Designing a minibinder against a bacterial DUF465 domain-containing protein

Target sequence: MDQRERELMEKYAPQDEELRTLQGEHALYGKQLEKLESKPYRTPAEDMQVKQLKKQKLEAKTKLVAILERYAREA

Starting binder: GPSERDVELVAAVVRRNRFRSDAIDRILEALEARGVSPPSLASVRRLLSSAASEIERRLEELAGDPATFSALLDVLVEFE

A model of the two together, with the target as the first chain:
């Protein structure tokens, strides 16, 4: 997350539940990935779960950045 | 073929990012390492360097190559 994105999050997250929810989801998916990727090996089902979590984390980030960009345009 | 959700995700990533030539080269190197053929790499390069108006069309073309599309998404999730 670059400096501008951090500044926008700091400014708007206290007043925007969707931003807080997306930030929480992104962090949660990241923690779940850390747990799975720390294992010495994974089952095929766990490898599938890693792929899904990576997509979900990217989706949360993409939605979050879109909201921040909207705030930046309206300011 | 790729799901509508995955296509929308890649479109959003490409639209939002101004990929510099070095980032494009790194993405293509990662795809090449995954066995993506030179014609398919050229298609991805065109997508990643597209103007916003061209993204949907070029992404529809890429979706016709599911293996390359899947590889691209796998690489893009690491560039966040």
């Amino acid at each position: 997350m670059d400096q501008r994105e951090r500044e926008l999050m700091e400014k708007y997250a206290p007043q925007d539940e969707e931003l807080r929810t997306l930030q929480g989801e992104h962090a949660l998916y990241g923690k779940q990935l850390e747990k799975l990727e720390s294992k010495p090996y994974r089952t095929p089902a766990e490898d599938m779960q890693v792929k899904q979590l990576k997509k979900q984390k990217l989706e949360a980030k993409t939605k979050l950045v879109a909201i921040l960009e909207r705030y930046a345009r309206e300011a | 073929g790729p799901s509508e959700r995955d296509v929308e995700l890649v479109a959003a990533v490409v639209r939002r990012n101004r990929f510099r030539s070095d980032a494009i080269d790194r993405i293509l190197e990662a795809l090449e390492a995954r066995g993506v053929s030179p014609p398919s790499l050229a298609s991805v390069r065109r997508l990643l360097s597209s103007a916003a108006s061209e993204i949907e069309r070029r992404l529809e073309e890429l979706a016709g190559d599911p293996a390359t599309f899947s590889a691209l998404l796998d690489v893009l999730v690491e560039f966040e």

All structures and binding outcomes here are computer predictions, not measurements.

Q: What happens when the starting binder receives D74R, V77I and E78Q, all in helix 5?

A: Predicted binding is sharply reduced, so the starting design remains the current lead. There, the binder's D74 grazes target K51, V77 rests against target K54, K55 and L58, and E78 forms a salt bridge with target K54. The mutant has no reliable placement. Losing acids and adding an arginine beside these lysines is a plausible cause, though the mutations are not separated.

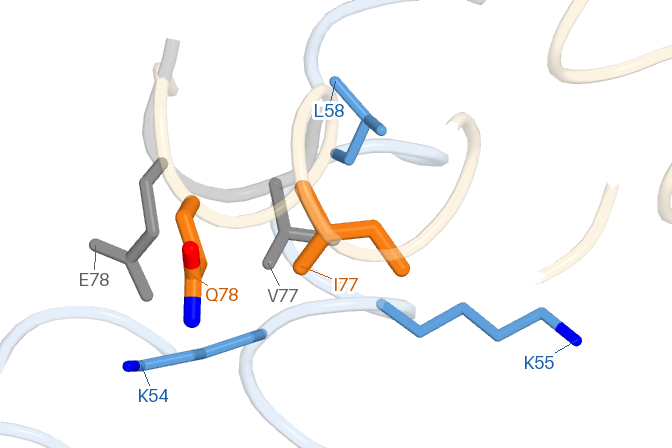
V77I and E78Q near target K54, K55 and L58, with old side chains gray, new ones orange and target residues blue. Each close-up shows one of several predicted models, with close polar atoms joined by dashes; some don't hold up in repeat predictions, and the text doesn't count them.

Q: How does L9F, in the binder's helix 1, fare?

A: It is predicted to weaken binding greatly and is dropped. The binder's L9 lies against target L58 and E59, and with phenylalanine no convincing complex forms. A rigid ring may not fit where the leucine does.

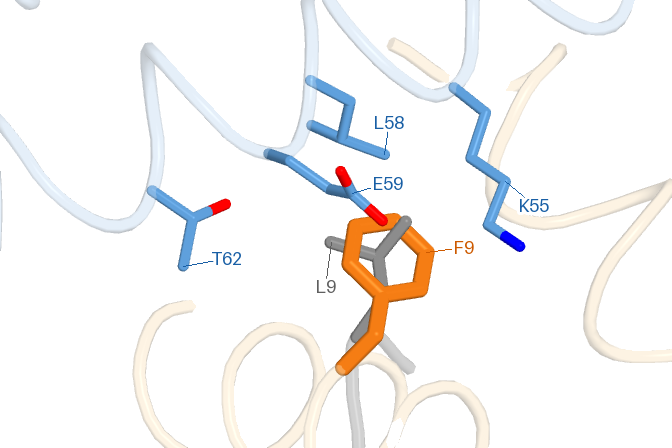
L9F beside target K55, L58, E59 and T62.

Q: What about D6N and L9V in helix 1, with L73G in helix 5?

A: Predicted binding falls steeply, and the current lead stands. Asparagine lacks the charge for D6's salt bridge with target K55, valine shortens the side chain facing target L58, and glycine removes the one leaning on K55. Any of these could explain why the mutant finds no settled pose.

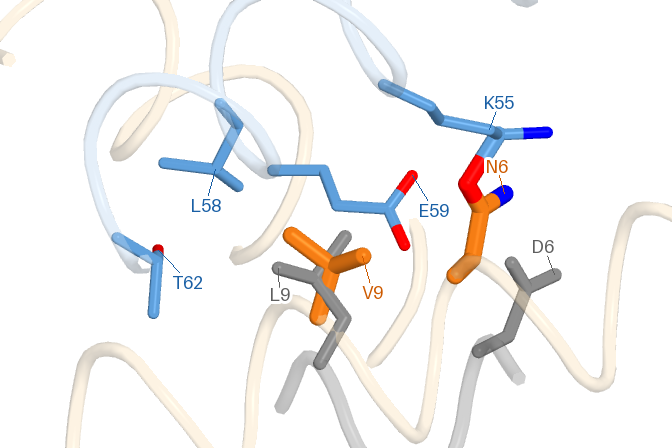
L9V and D6N with target K55, L58, E59 and T62.

Q: What does L76W do in helix 5?

A: Predicted binding is much reduced, so it is not kept. The binder's L76 only brushes target L58, yet the mutant cannot be placed with confidence. So slight a contact explains little, although the very bulky tryptophan might disturb the binder's own packing.

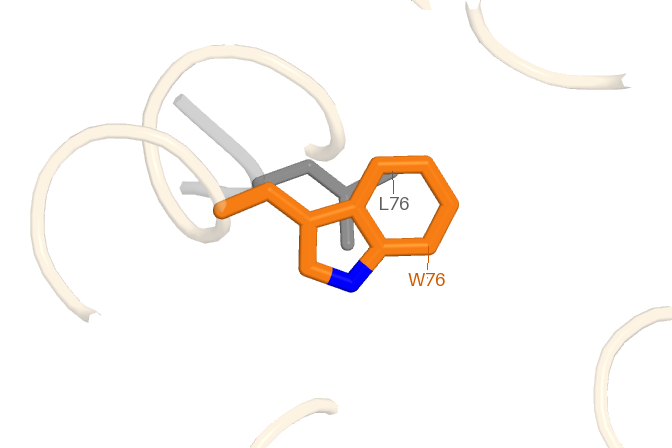
L76W, with no target residue close enough to draw.

Q: How does the binder respond to L9K?

A: This mutation is predicted to weaken binding severely and is discarded. The leucine's packing on target L58 and E59 gives way to an uncertain pose. Lysine could in principle pair with E59, but this spot appears to need a nonpolar side chain.

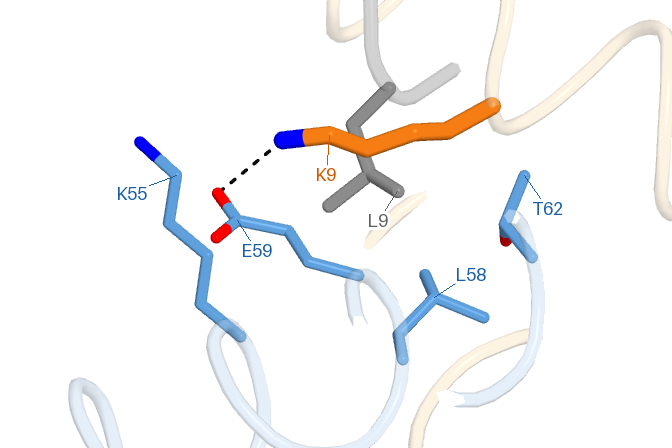
L9K among target K55, L58, E59 and T62.

Q: And L9V on its own?

A: Predicted binding is reduced, though less drastically, and the leucine stays. Again no dependable pose emerges. Valine is nonpolar but shorter, and may not reach target L58 and E59 well, which suggests that shape matters alongside hydrophobicity.

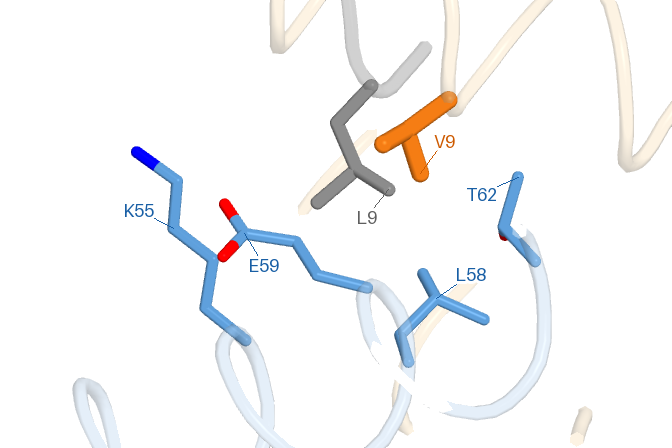
L9V facing target K55, L58, E59 and T62.

Q: What follows from pairing V13L in helix 1 with L73F in helix 5?

A: The pair is predicted to weaken binding and is set aside. The binder's V13 sits against target L58, whereas L13 only skims L58, K61 and T62. F73 extends the old contact with target K55 to K54 and L58.

The binder shifts, its D74 gaining a salt bridge with target K54 and its V77 a backbone hydrogen bond with target K57. However, its L9, V77 and E78 stop packing on target L58, K55 and K54, respectively. The larger side chains may push the binder out of a better fit.

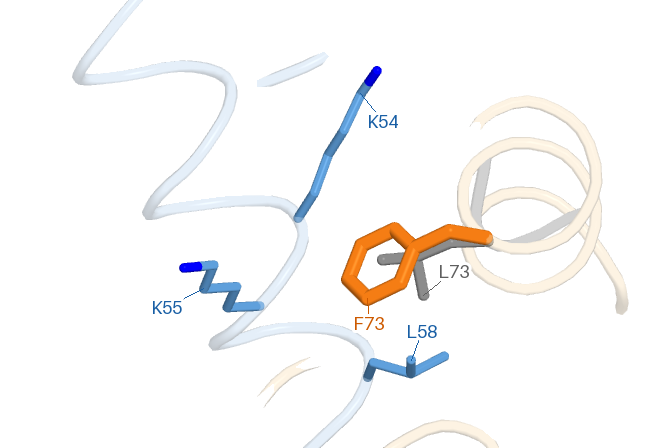
L73F with target K54, K55 and L58, the old binder overlaid on the new pose.

Q: What is the effect of P39E, in helix 3?

A: Predicted binding is essentially unchanged, and the mutation is not adopted. Neither proline nor glutamate makes lasting contact with the target, which probably explains the indifference.

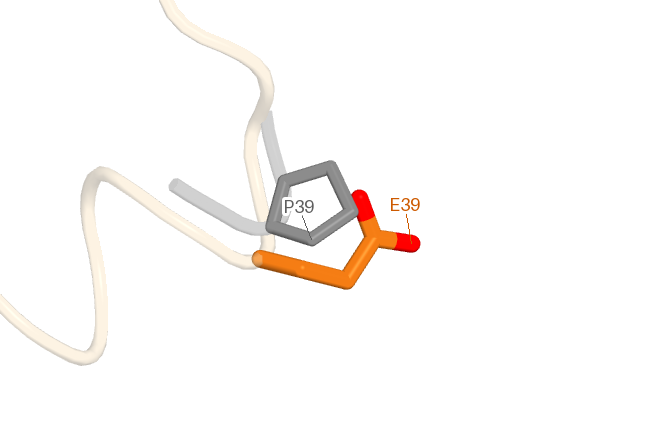
P39E, with no target residue near enough to show.

Q: How do R5S in helix 1 and V44I in helix 3 perform together?

A: Predicted binding is improved, and this mutant becomes the current lead. The binder's R5 forms a salt bridge with target E59 that serine gives up, while position 44 has no steady target contact before or after. The binder's L9 now also packs on target T62, its V77 loses contact with target K55, and its D6 sits near the like-charged target E59.

These contacts do not clearly account for the gain, and neither mutation can be credited alone. They do suggest that the salt bridge to E59 is dispensable.

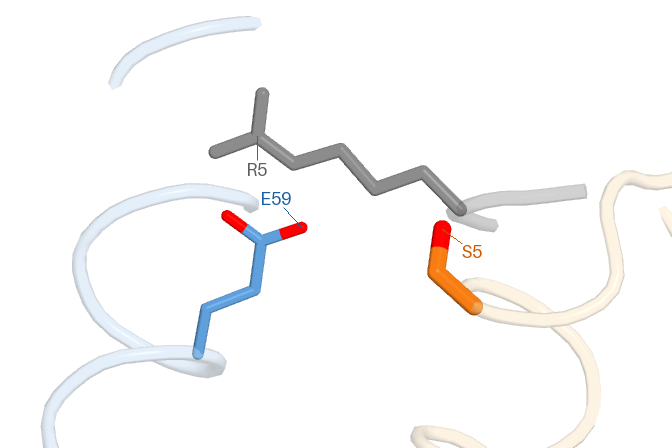
R5S next to target E59.

Q: What happens with L9Q and R16Q in helix 1, plus E78D in helix 5?

A: Predicted binding drops heavily, leaving the current lead in place. In that lead, the binder's L9 packs on target L58, E59 and T62, R16 hydrogen bonds to target T62 and lies against V65, and E78 pairs with target K54. The mutant has no trustworthy pose. Given the earlier results at position 9, a polar glutamine there is a likely contributor.

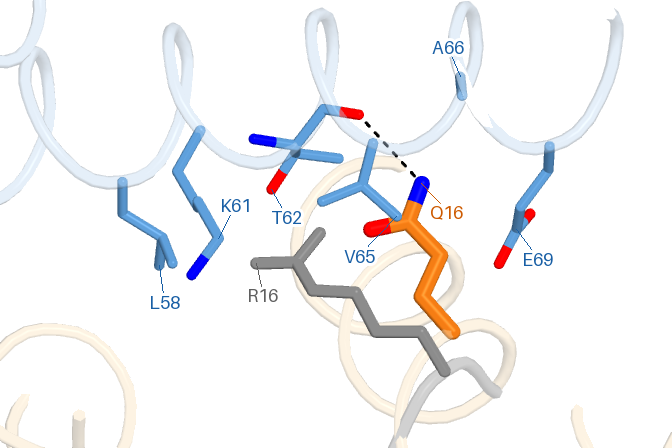
R16Q near target L58, K61, T62, V65, A66 and E69.

Q: What if L9F is combined with L73G?

A: Together they are predicted to weaken binding greatly, and neither is kept. The binder's L73 by now only grazes target K55 and L58, while its L9 packs on target L58, E59 and T62. No clear pose is found, as with L9F alone, so the phenylalanine may be explanation enough.

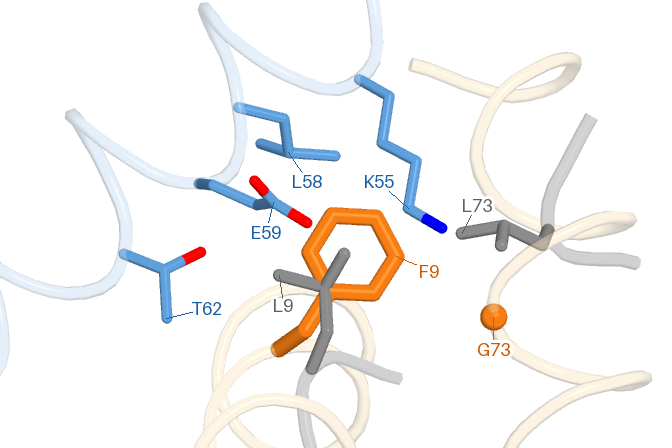
L9F and L73G with target K55, L58, E59 and T62.

Q: What does E80Q do, in the loop at the binder's C-terminus?

A: Predicted binding is reduced, so the current lead holds. Glutamine packs on target L58, which the glutamate only brushes. The binder's A12 gains contact with target T62, and its V77 trades target L58 for K55. These small rearrangements offer no clear reason for the loss.

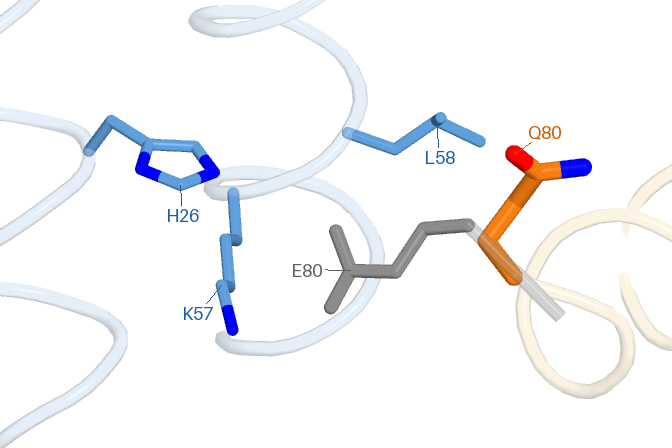
E80Q near target H26, K57 and L58.

Q: How does R16Q fare by itself?

A: It is predicted to strengthen binding and joins R5S and V44I in the current lead. Like the arginine, Q16 packs on target T62 and V65, and its hydrogen bond goes to the backbone of T62. The binder's A12 takes over from its L9 in touching T62.

A shorter, neutral side chain may suit this lysine-rich helix better than a positive one. The result also points to L9Q or E78D as the trouble in the earlier triple mutant.

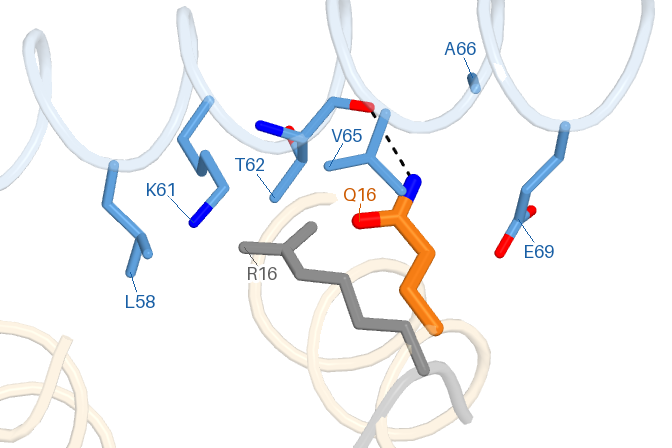
R16Q with target L58, K61, T62, V65, A66 and E69.

Q: What comes of D6L in helix 1, with V77Y and E78Y in helix 5?

A: Predicted binding is strongly reduced, and all are dropped. The binder loses the acids that form salt bridges with target K55 and K54, and a large ring replaces the valine nestled against K54, K55 and L58. The resulting pose is unresolved, and lost charge, added bulk or both could be responsible.

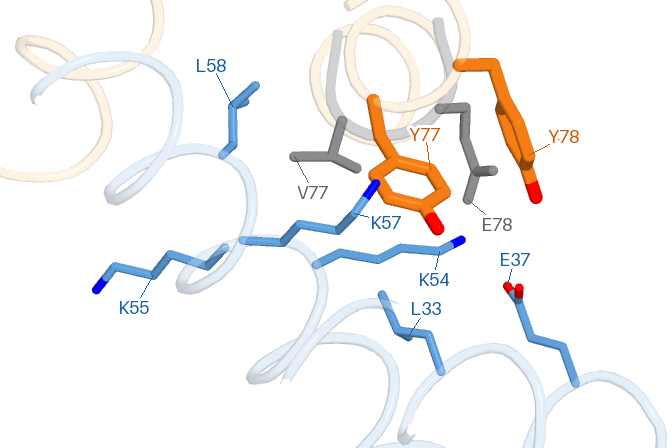
V77Y and E78Y near target L33, E37, K54, K55, K57 and L58.

Q: What about E78R alone?

A: It is predicted to weaken binding substantially and is not carried forward. The binder's E78 pairs with target K54, but R78 pairs with target E37 in a shifted pose. The binder's D74 picks up target K54, its V77 makes a backbone hydrogen bond with target K57, and its Q16 touches target A66. Meanwhile, Q16's hydrogen bond and A12's packing with target T62 disappear. The acid at 78 seems to hold an alignment that the new contacts cannot make up for.

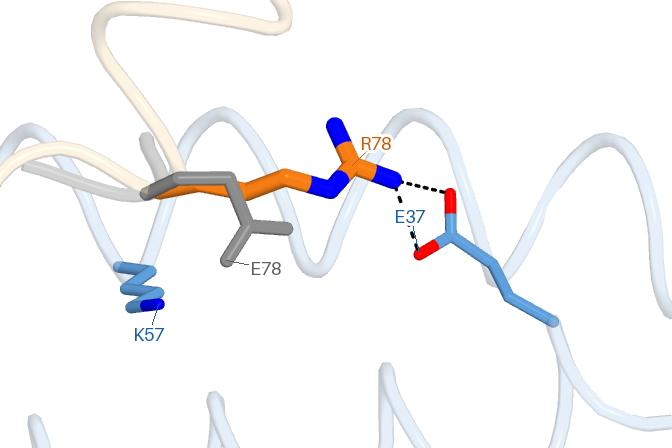
E78R with target E37 and K57, the old binder superimposed on the new pose.

Q: How does the binder take L76F and V77I in helix 5, with E80N just beyond?

A: Predicted binding is improved, and all three enter the current lead. F76 grazes target L58 as the leucine did, and N80 keeps the packing on L58. I77 rests on target K54 and K55, whose long side chains offer nonpolar surface, but no longer on L58. The binder's L9 regains target T62, and its E78 stops packing on target K54 while keeping the salt bridge.

The contacts single out no cause. Still, V77I is tolerated here, which casts suspicion on D74R and E78Q in the first mutant.

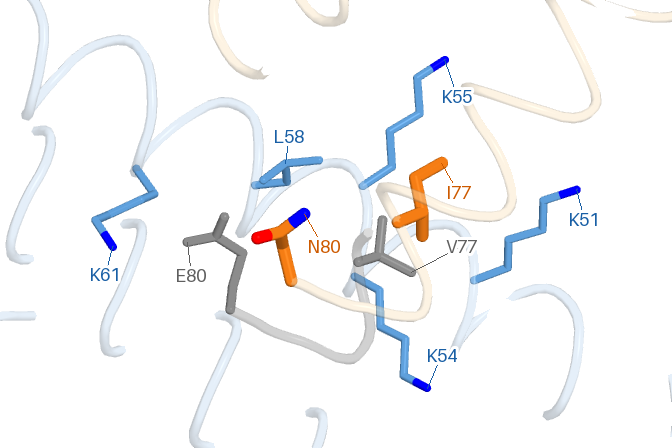
V77I and E80N beside target K51, K54, K55, L58 and K61.

Q: What does F79M do in helix 5?

A: Predicted binding stays about the same, and the phenylalanine is retained. Neither side chain holds a contact with the target, so little change is unsurprising.

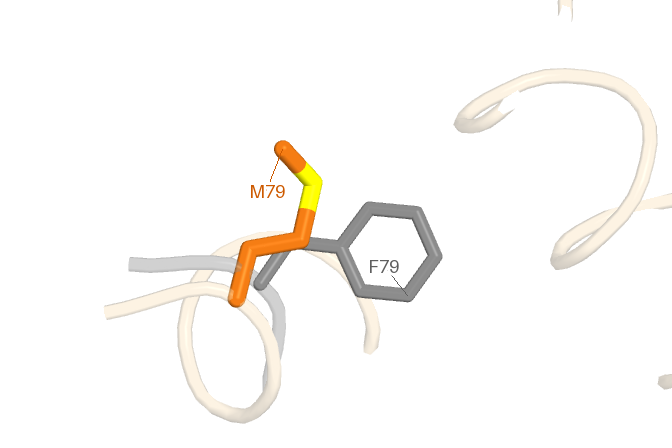
F79M, with no target residue within drawing range.

Q: What results from D6E, L9F and A12Q, all in helix 1?

A: The combination is predicted to weaken binding greatly, and the current lead is kept. There, the binder's D6 pairs with target K55, L9 packs on target K55, L58, E59 and T62, and A12 touches T62. Each mutation adds size, and no credible pose remains. L9F is the main suspect, having fared poorly alone.

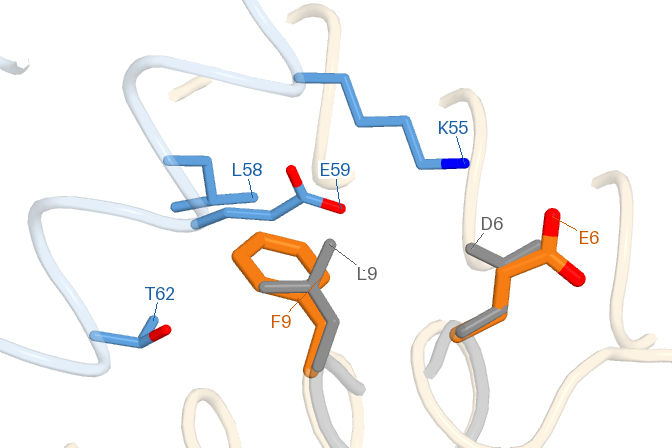
L9F and D6E with target K55, L58, E59 and T62, the mutant laid onto the earlier design's pose.

The best design overall carries R5S, R16Q, V44I, L76F, V77I and E80N. Its modelled interface is confident, and its predicted binding is greatly improved over the start.

Final binder: GPSESDVELVAAVVRQNRFRSDAIDRILEALEARGVSPPSLASIRRLLSSAASEIERRLEELAGDPATFSALLDVFIEFN

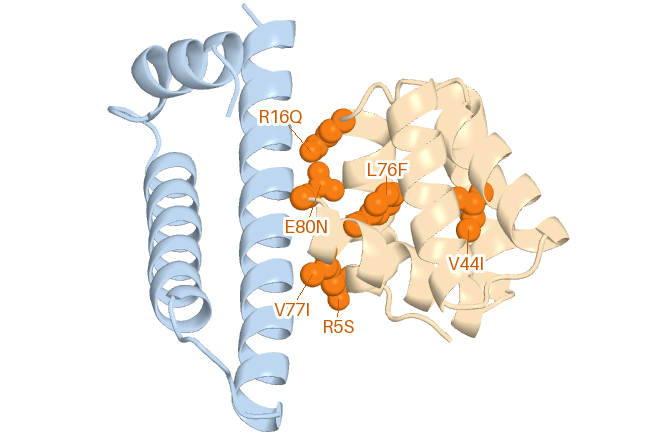
The final complex, with the target pale blue, the binder pale orange and side chains that differ from the start as orange spheres.

For this target, the predictions favor a nonpolar center with acids at its edge, presented by binder helices 1 and 5. Leucine at binder position 9 is the clearest preference, covering target K55, L58, E59 and T62. Around it, the binder's compact A12 meets target T62, V13 and N80 meet target L58, and I77 lies on target K54 and K55. Neutral glutamine is preferred to arginine at binder position 16, beside target T62 and V65. The binder's D6, D74 and E78 pair with target K55, K51 and K54, respectively, though only position 78 is tested alone.

The predictions argue against aromatic, charged or shorter side chains at binder position 9, tryptophan at 76, arginine at 78, glutamine at 80, and enlarging 13 and 73 together. Mutations that shift the binder lose predicted binding here, even when they create new salt bridges.